The target was an EthD domain-containing protein.

Target sequence: MPKGVLLVESRPSSPDRLDEFNKWYEEVHIPEVLALEGFVSARRLRPLDGDGPIVTIYDVDGEDLGAVASGLSSAARNGAFTWSDSMQMDPPPAMRFLEETPER

Starting nanobody sequence: EVQLLESGGGLVQPGGSLRLSCAASGFTLSKYDMSWVRQAPGKGPEWVSAIDKYDGKTDYADSVKGRFTISRDNSKNTLYLQMNSLRAEDTAVYYCAKDKGALPPVYDYRGQGTLVTVSS

The predicted pose of the binder on its target:
Amino acid sequence: MPKGVLLVESRPSSPDRLDEFNKWYEEVHIPEVLALEGFVSARRLRPLDGDGPIVTIYDVDGEDLGAVASGLSSAARNGAFTWSDSMQMDPPPAMRFLEETPER
Amino acid sequence: EVQLLESGGGLVQPGGSLRLSCAASGFTLSKYDMSWVRQAPGKGPEWVSAIDKYDGKTDYADSVKGRFTISRDNSKNTLYLQMNSLRAEDTAVYYCAKDKGALPPVYDYRGQGTLVTVSS
């Protein structure tokens, strides 16, 4: 099966809301994303030097990774996610879908 | 420069039909999720419909499902909204918007919109 990742960079709306942001992200947002077809697992990473966004990486797989990506966008548009104002929206989170390169 | 030009609005009686057009320039329309968003007088923006860049899948708000159809013509770089069985509640300024690729969605409005008025 084709494999890839969704890479998301996000920030709390302010430094003093970091714990609230992480709690919402881990307990609410990630489970909602993992309920979608093609989203397998998630991990969260913080910068080693403490500067920069929190990174969330979702492992994805499916016969058509484009359909996995469109499924995420559709779910968001149709109100499937619970949003928190503890997440910075100016700028909004950045995301990229990436497919795994072939083995040699 | 990115531009979006909406057209096709007008006055129509309940039950009538209109087709909205959105001509895009400065970018290739099929490389982005594209949406129609409407704003009724005195209300905030309401997402209406979207077409997805990855597989062309269409989405609709519950309030318009079965009545509205989004489509695009990549050769003309133009997005369309076919609106059938129009109701008074559909009265709004309709905007097409490019999705900025964020979650939650962030819409990039560049046109003045086109007014649809549904009235007897």
């Amino acid at each position: 099966m084709p494999k890839g990742v969704l890479l998301v960079e996000s920030r709390p709306s302010s430094p003093d809301r970091l714990d609230e942001f992480n709690k919402w992200y881990e307990e609410v947002h990630i489970p909602e994303v993992l309920a979608l077809e093609g989203f397998v697992s998630a991990r969260r990473l913080r910068p080693l030097d403490g500067d920069g966004p929190i990174v969330t990486i979702y492992d994805v797989d499916g016969e058509d990774l484009g359909a996995v990506a469109s499924g995420l966008s559709s779910a968001a548009r149709n109100g499937a996610f619970t949003w928190s104002d503890s997440m910075q929206m100016d700028p909004p989170p950045a995301m990229r879908f990436l497919e795994e390169t072939p083995e040699r | 420069e990115v531009q979006l030009l909406e057209s096709g609005g007008g006055l129509v009686q309940p039950g009538g039909s209109l087709r909205l057009s959105c001509a895009a320039s400065g970018f290739t329309l099929s490389k982005y999720d594209m949406s129609w968003v409407r704003q009724a007088p005195g209300k905030g923006p309401e997402w209406v419909s979207a077409i997805d860049k990855y597989d062309g899948k269409t989405d609709y708000a519950d309030s318009v499902k079965g009545r509205f159809t989004i489509s695009r013509d990549n050769s003309k770089n133009t997005l369309y909204l076919q609106m059938n069985s129009l109701r008074a509640e559909d009265t709004a300024v309709y905007y097409c918007a490019k999705d900025k690729g964020a979650l939650p969605p962030v819409y990039d409005y560049r046109g003045q919109g086109t007014l649809v008025t549904v009235s007897s």

All structures were computed rather than measured, so every effect on binding should be read as a prediction.

## Mutant 1: G101D

G101, in the nanobody's CDR3, only grazed target M95. When G101D was assessed, the mutant was predicted to outperform the starting design, and it became the template for further mutation. D101 formed a main-chain hydrogen bond with target M95, while binder L103 exchanged its packing against M95 for a main-chain bond with target P93. Replacing a flexible glycine probably helped the loop pair with the target backbone.

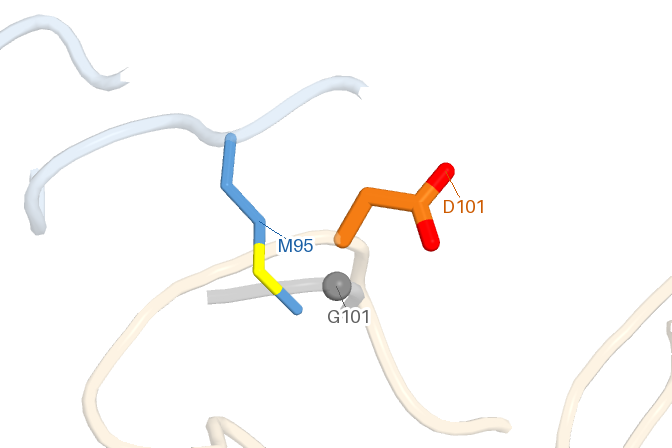
G101D is shown beside target M95, with the old residue in gray, the new side chain in orange and the target in blue. Each close-up shows one of several predicted models, with close polar atoms joined by dashes; a bond that most other predictions lack is treated as absent in the text.

## Mutant 2: A102L

The next CDR3 residue, A102, rested against target P92. Applied to the template, A102L was predicted to be detrimental to binding and was not kept. The mutant could not be placed reliably on the target, so crowding by the larger leucine remained a conjecture.

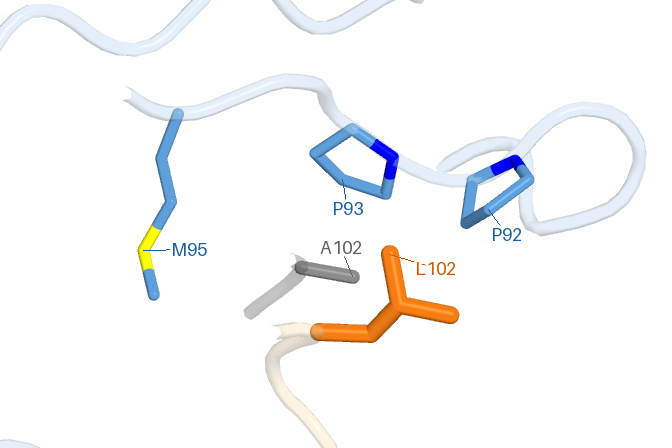
A102L is shown with target P92, P93 and M95.

## Mutant 3: P104A

P104 in CDR3 lay against target W83 and M89. With P104A, predicted binding fell steeply, and the proline was retained. No dependable model of the complex emerged, although alanine would be expected to offer less nonpolar surface and less restraint on the loop.

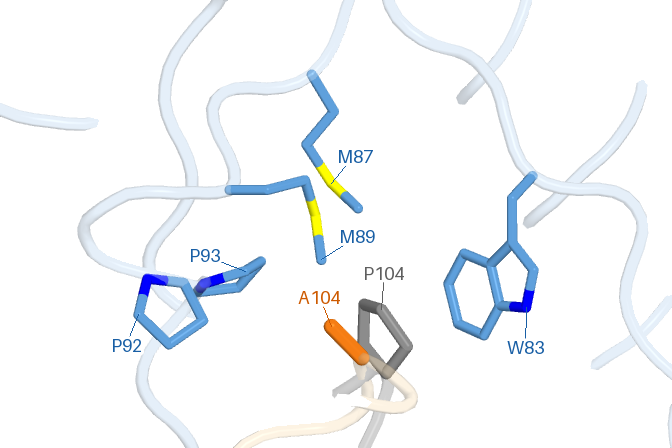
P104A is shown with target W83, M87, M89, P92 and P93.

## Mutant 4: D99E

D99, at the start of CDR3, made only marginal contact with target R77. When D99E was introduced, the computed verdict was an improvement in binding, and the mutation joined G101D in the template. E99 formed a salt bridge with R77, and binder D52 gained a hydrogen bond to target S70. The extra methylene group presumably brought the same negative charge within reach of the arginine.

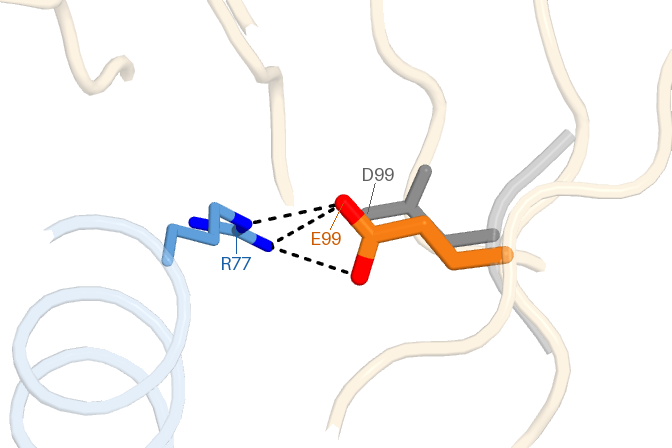
D99E is shown beside target R77.

## Mutant 5: P105M

P105 in CDR3 sat against target A76 and R77. The predicted binding outlook for P105M was strongly negative, and the template stood. Methionine still touched R77 but not A76. Although some new packing appeared elsewhere, binder D59 lost its salt bridge with target R77, D101 its main-chain bond with target M95, and L103 its contact with target L72. These scattered losses suggested that the proline helped seat the whole interface.

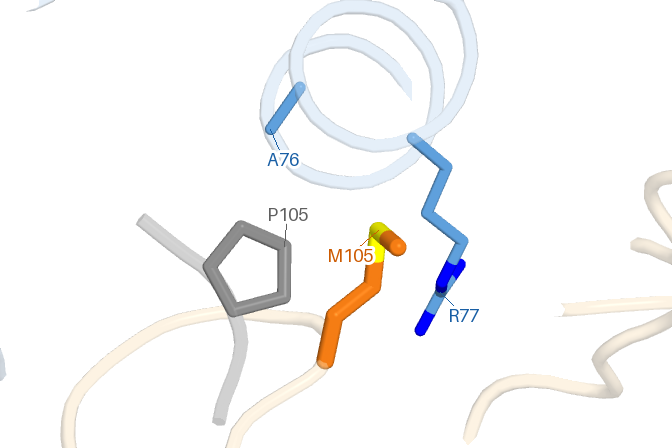
P105M is shown with target A76 and R77.

## Mutant 6: Y54S

Y54 in CDR2 covered target G66 and A69. The modelled effect of Y54S was to weaken binding, so the tyrosine stayed. Serine scarcely reached G66 and no longer met A69. These small residues probably left a shallow patch on the target helix that a broad aromatic ring could cover and a short polar side chain could not.

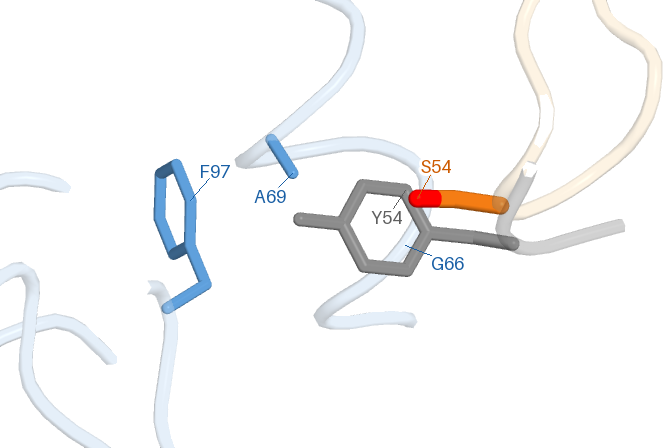
Y54S is shown with target G66, A69 and F97.

## Mutant 7: D55V

D55 in CDR2 lay near target D64, which carried the same charge. On assessment, D55V was predicted to perform much like the template, and it was not adopted. Valine removed the charge pairing and met target G66, and binder K57 settled against target S70, but binder P105 lost contact with target R77. The gains and losses may have cancelled.

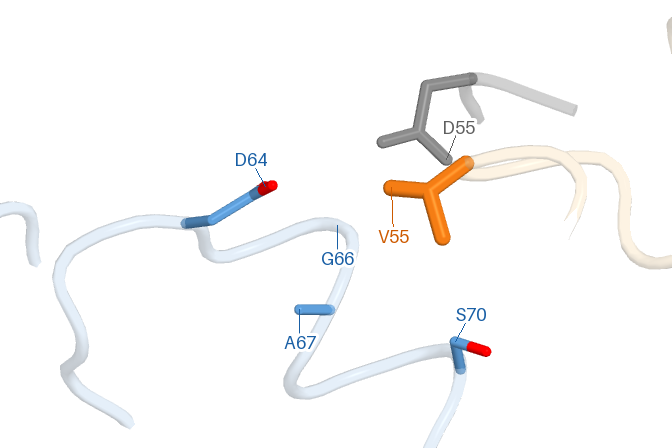
D55V is shown with target D64, G66, A67 and S70.

## Mutant 8: D101V

Binder D101 was paired with target M95 through their backbones. In this template, D101V was predicted to harm binding, and aspartate was kept. Valine packed against M95 without the hydrogen bond, and binder P105 parted from target R77. A side chain branched at the β-carbon may have disfavored the local geometry needed for backbone pairing.

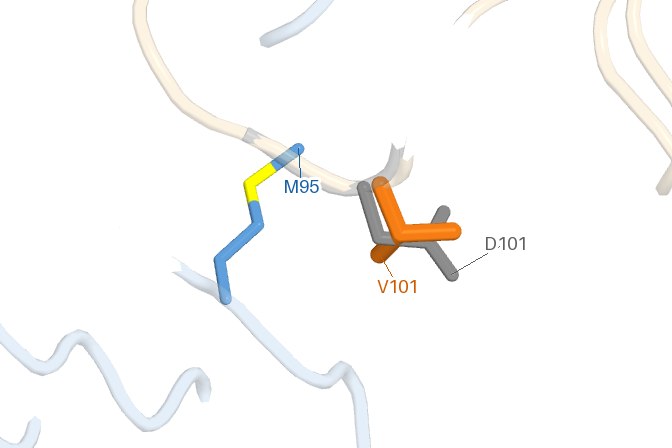
D101V is shown beside target M95.

## Mutant 9: V106I

V106 in CDR3 contacted target P92. Predicted binding went down with V106I, which was set aside. Isoleucine still touched P92, but the main-chain bond between binder L103 and target P93 disappeared. Even one added methyl group seemed enough to nudge the loop out of alignment.

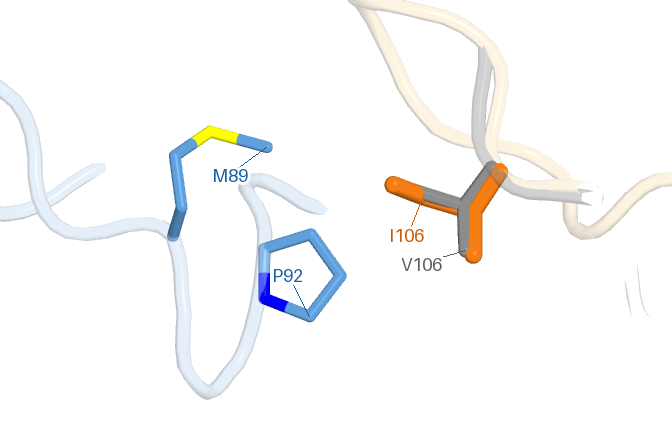
V106I is shown with target M89 and P92.

## Mutant 10: D33S

D33 in CDR1 formed a salt bridge with target R77. Once D33S was introduced, the prediction was for improved binding, and the mutation was carried forward with G101D and D99E. Serine hardly touched R77. Binder D55 gained contact with target G66 and no longer lay close to target D64, while binder D52 lost its hydrogen bond to target S70. With binder D59 and E99 already engaging R77, another carboxylate may have added more repulsion among the acids than attraction to the arginine.

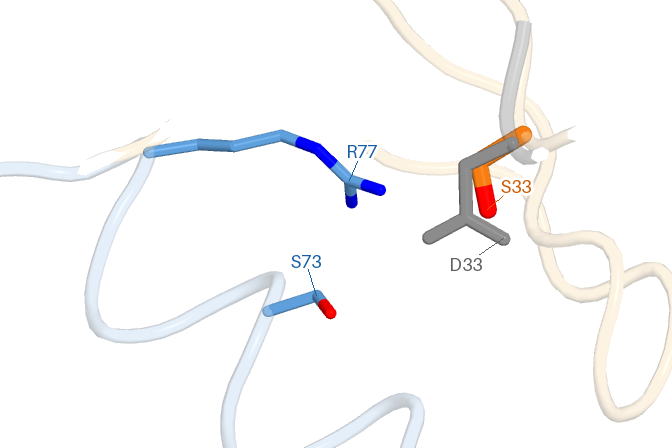
D33S is shown with target S73 and R77.

## Mutant 11: D101I

In the updated template, D101 still held its main-chain bond with target M95. For D101I, the computed outlook was much poorer binding, and the mutation was dropped. Like valine, isoleucine traded the hydrogen bond for packing against M95. This supported the inference that β-branched nonpolar residues suited the position poorly, although the contacts did not explain the larger penalty.

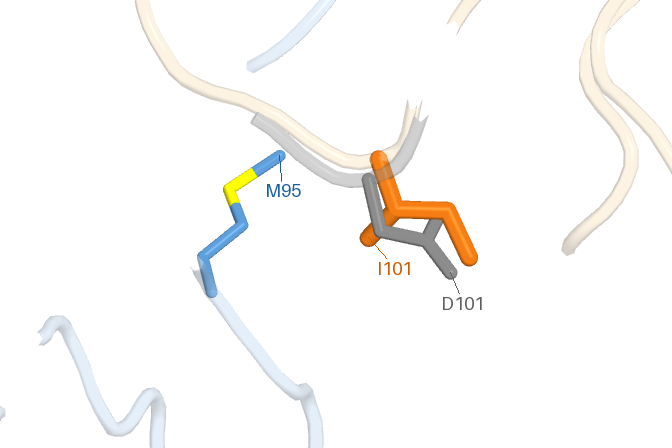
D101I is shown beside target M95.

## Mutant 12: P105D

P105D replaced the CDR3 proline that lay against target A76 and R77. Its predicted effect was to weaken binding severely, so the template was unchanged. Aspartate found no stable partner, not even the arginine. Binder D101 and L103 kept only packing contacts in place of their main-chain bonds, and binder K100 rather than A102 now met target P92. As with methionine, removing the proline appeared to rearrange the loop.

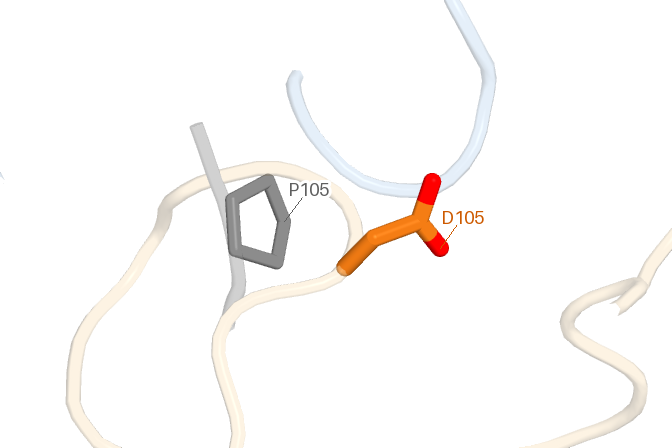
P105D is shown with the old binder laid onto the new pose, where no target residue was near enough to be drawn.

## Mutant 13: P104F

P104F placed an aromatic ring where the binder's proline had met target W83 and M89. The mutant was predicted to underperform the template and was not retained. Phenylalanine kept those contacts and added target M87, P92 and P93, while binder L103 reached target V8, H29 and M87. The wider contact apparently failed to compensate for losing the proline's hold on the backbone.

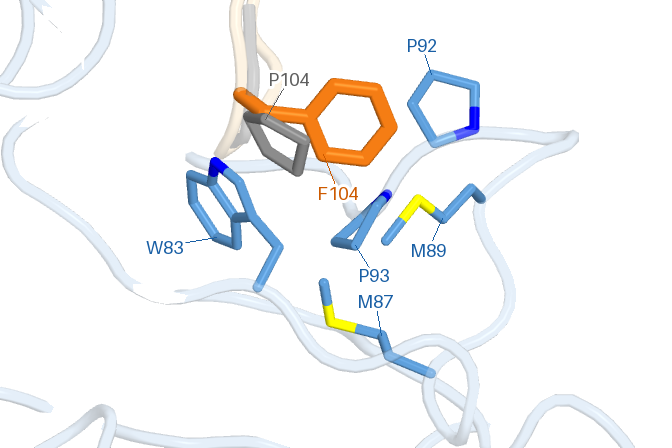
P104F is shown with target W83, M87, M89, P92 and P93.

## Mutant 14: P104A

P104A was next made in the template that now included D99E and D33S, where P104 still touched target W83 and M89. Applied here, it was predicted to be detrimental, though less so than before, and was again left out. Alanine kept W83 but lost M89. Binder L103 gained packing against target H29 and P93, and binder D59 lost a hydrogen bond to target N78, suggesting a shift that extended beyond the mutated site.

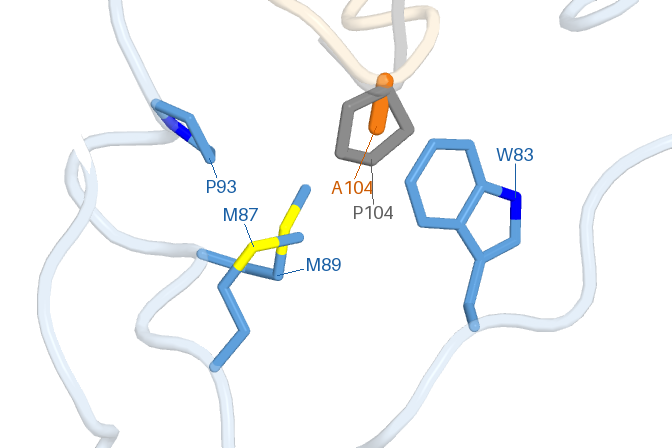
P104A is shown with target W83, M87, M89 and P93.

## Mutant 15: L103F

L103 in CDR3 nestled among target L72, W83 and M95, with its backbone bonded to target P93. With L103F, predicted binding stayed about level, and leucine was retained. Phenylalanine preserved these interactions and also reached target H29, V33, A76 and F81, while binder P105 lost contact with target R77. The pocket seemed roomy enough for the ring, but filling it further brought no clear advantage.

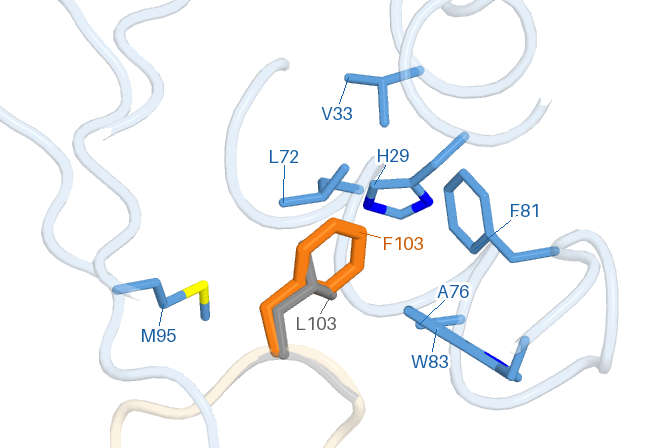
L103F is shown with target H29, V33, L72, A76, F81, W83 and M95.

## Mutant 16: P104S

P104S put a small polar residue in place of the binder proline adjoining target W83 and M89. The computed verdict was a large impairment of binding, and the mutation was discarded. Serine held only W83, binder L103 gained packing against target H29 and P93, and binder D55 again approached the like-charged target D64. Serine probably supplied neither the rigidity nor the nonpolar surface of proline.

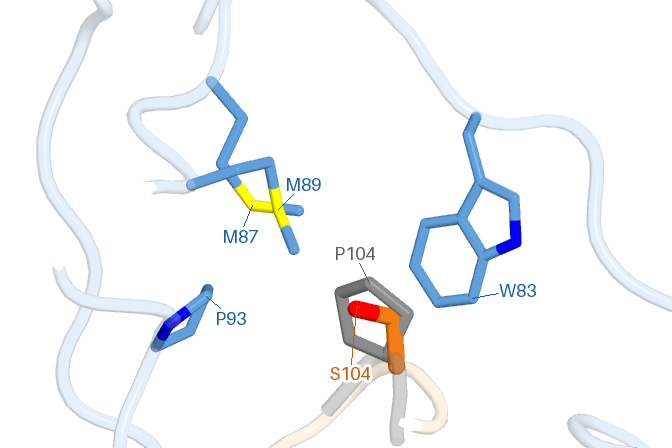
P104S is shown with target W83, M87, M89 and P93.

## Features favored by the predictions

The best design combined D33S, D99E and G101D. Its interface was modelled with confidence, and it was predicted to bind far better than the starting nanobody.

Final sequence: EVQLLESGGGLVQPGGSLRLSCAASGFTLSKYSMSWVRQAPGKGPEWVSAIDKYDGKTDYADSVKGRFTISRDNSKNTLYLQMNSLRAEDTAVYYCAKEKDALPPVYDYRGQGTLVTVSS

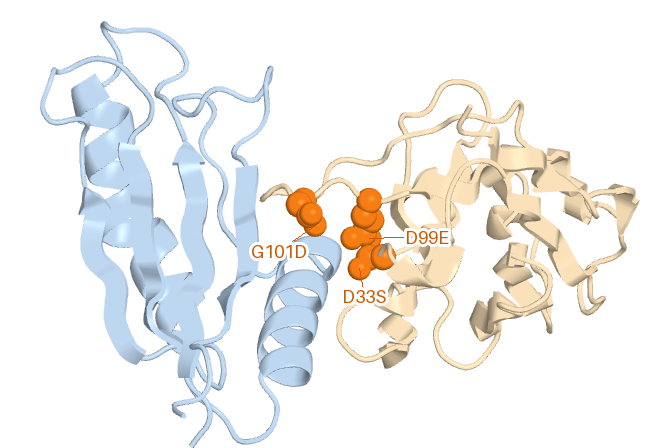
The final complex is shown with the target in pale blue, the binder in pale orange and the side chains changed by D33S, D99E and G101D as orange spheres.

The predictions favored a precisely shaped CDR3 whose backbone paired with the target, through D101 to target M95 and L103 to target P93. Aspartate served better at position 101 than glycine, valine or isoleucine. Position 103 accepted either leucine or phenylalanine in the hydrophobic pocket lined by target L72, W83 and M95. Proline was preferred to every replacement tried at 104, against target W83 and M89, and at 105, against target A76 and R77. Beside target P92, the compact A102 and V106 fared better than larger residues.

On the target's helical surface, the models favored the binder's aromatic Y54 over target G66 and A69. Target R77 lay against binder W47 and A50 and formed salt bridges with binder D52, D59 and E99. The placement of charge seemed to matter more than its amount, since a longer acid was preferred at 99 and a neutral serine at 33. The predictions therefore argued against crowding acids around that arginine, replacing the CDR3 prolines, or gaining hydrophobic contact at the expense of main-chain hydrogen bonds.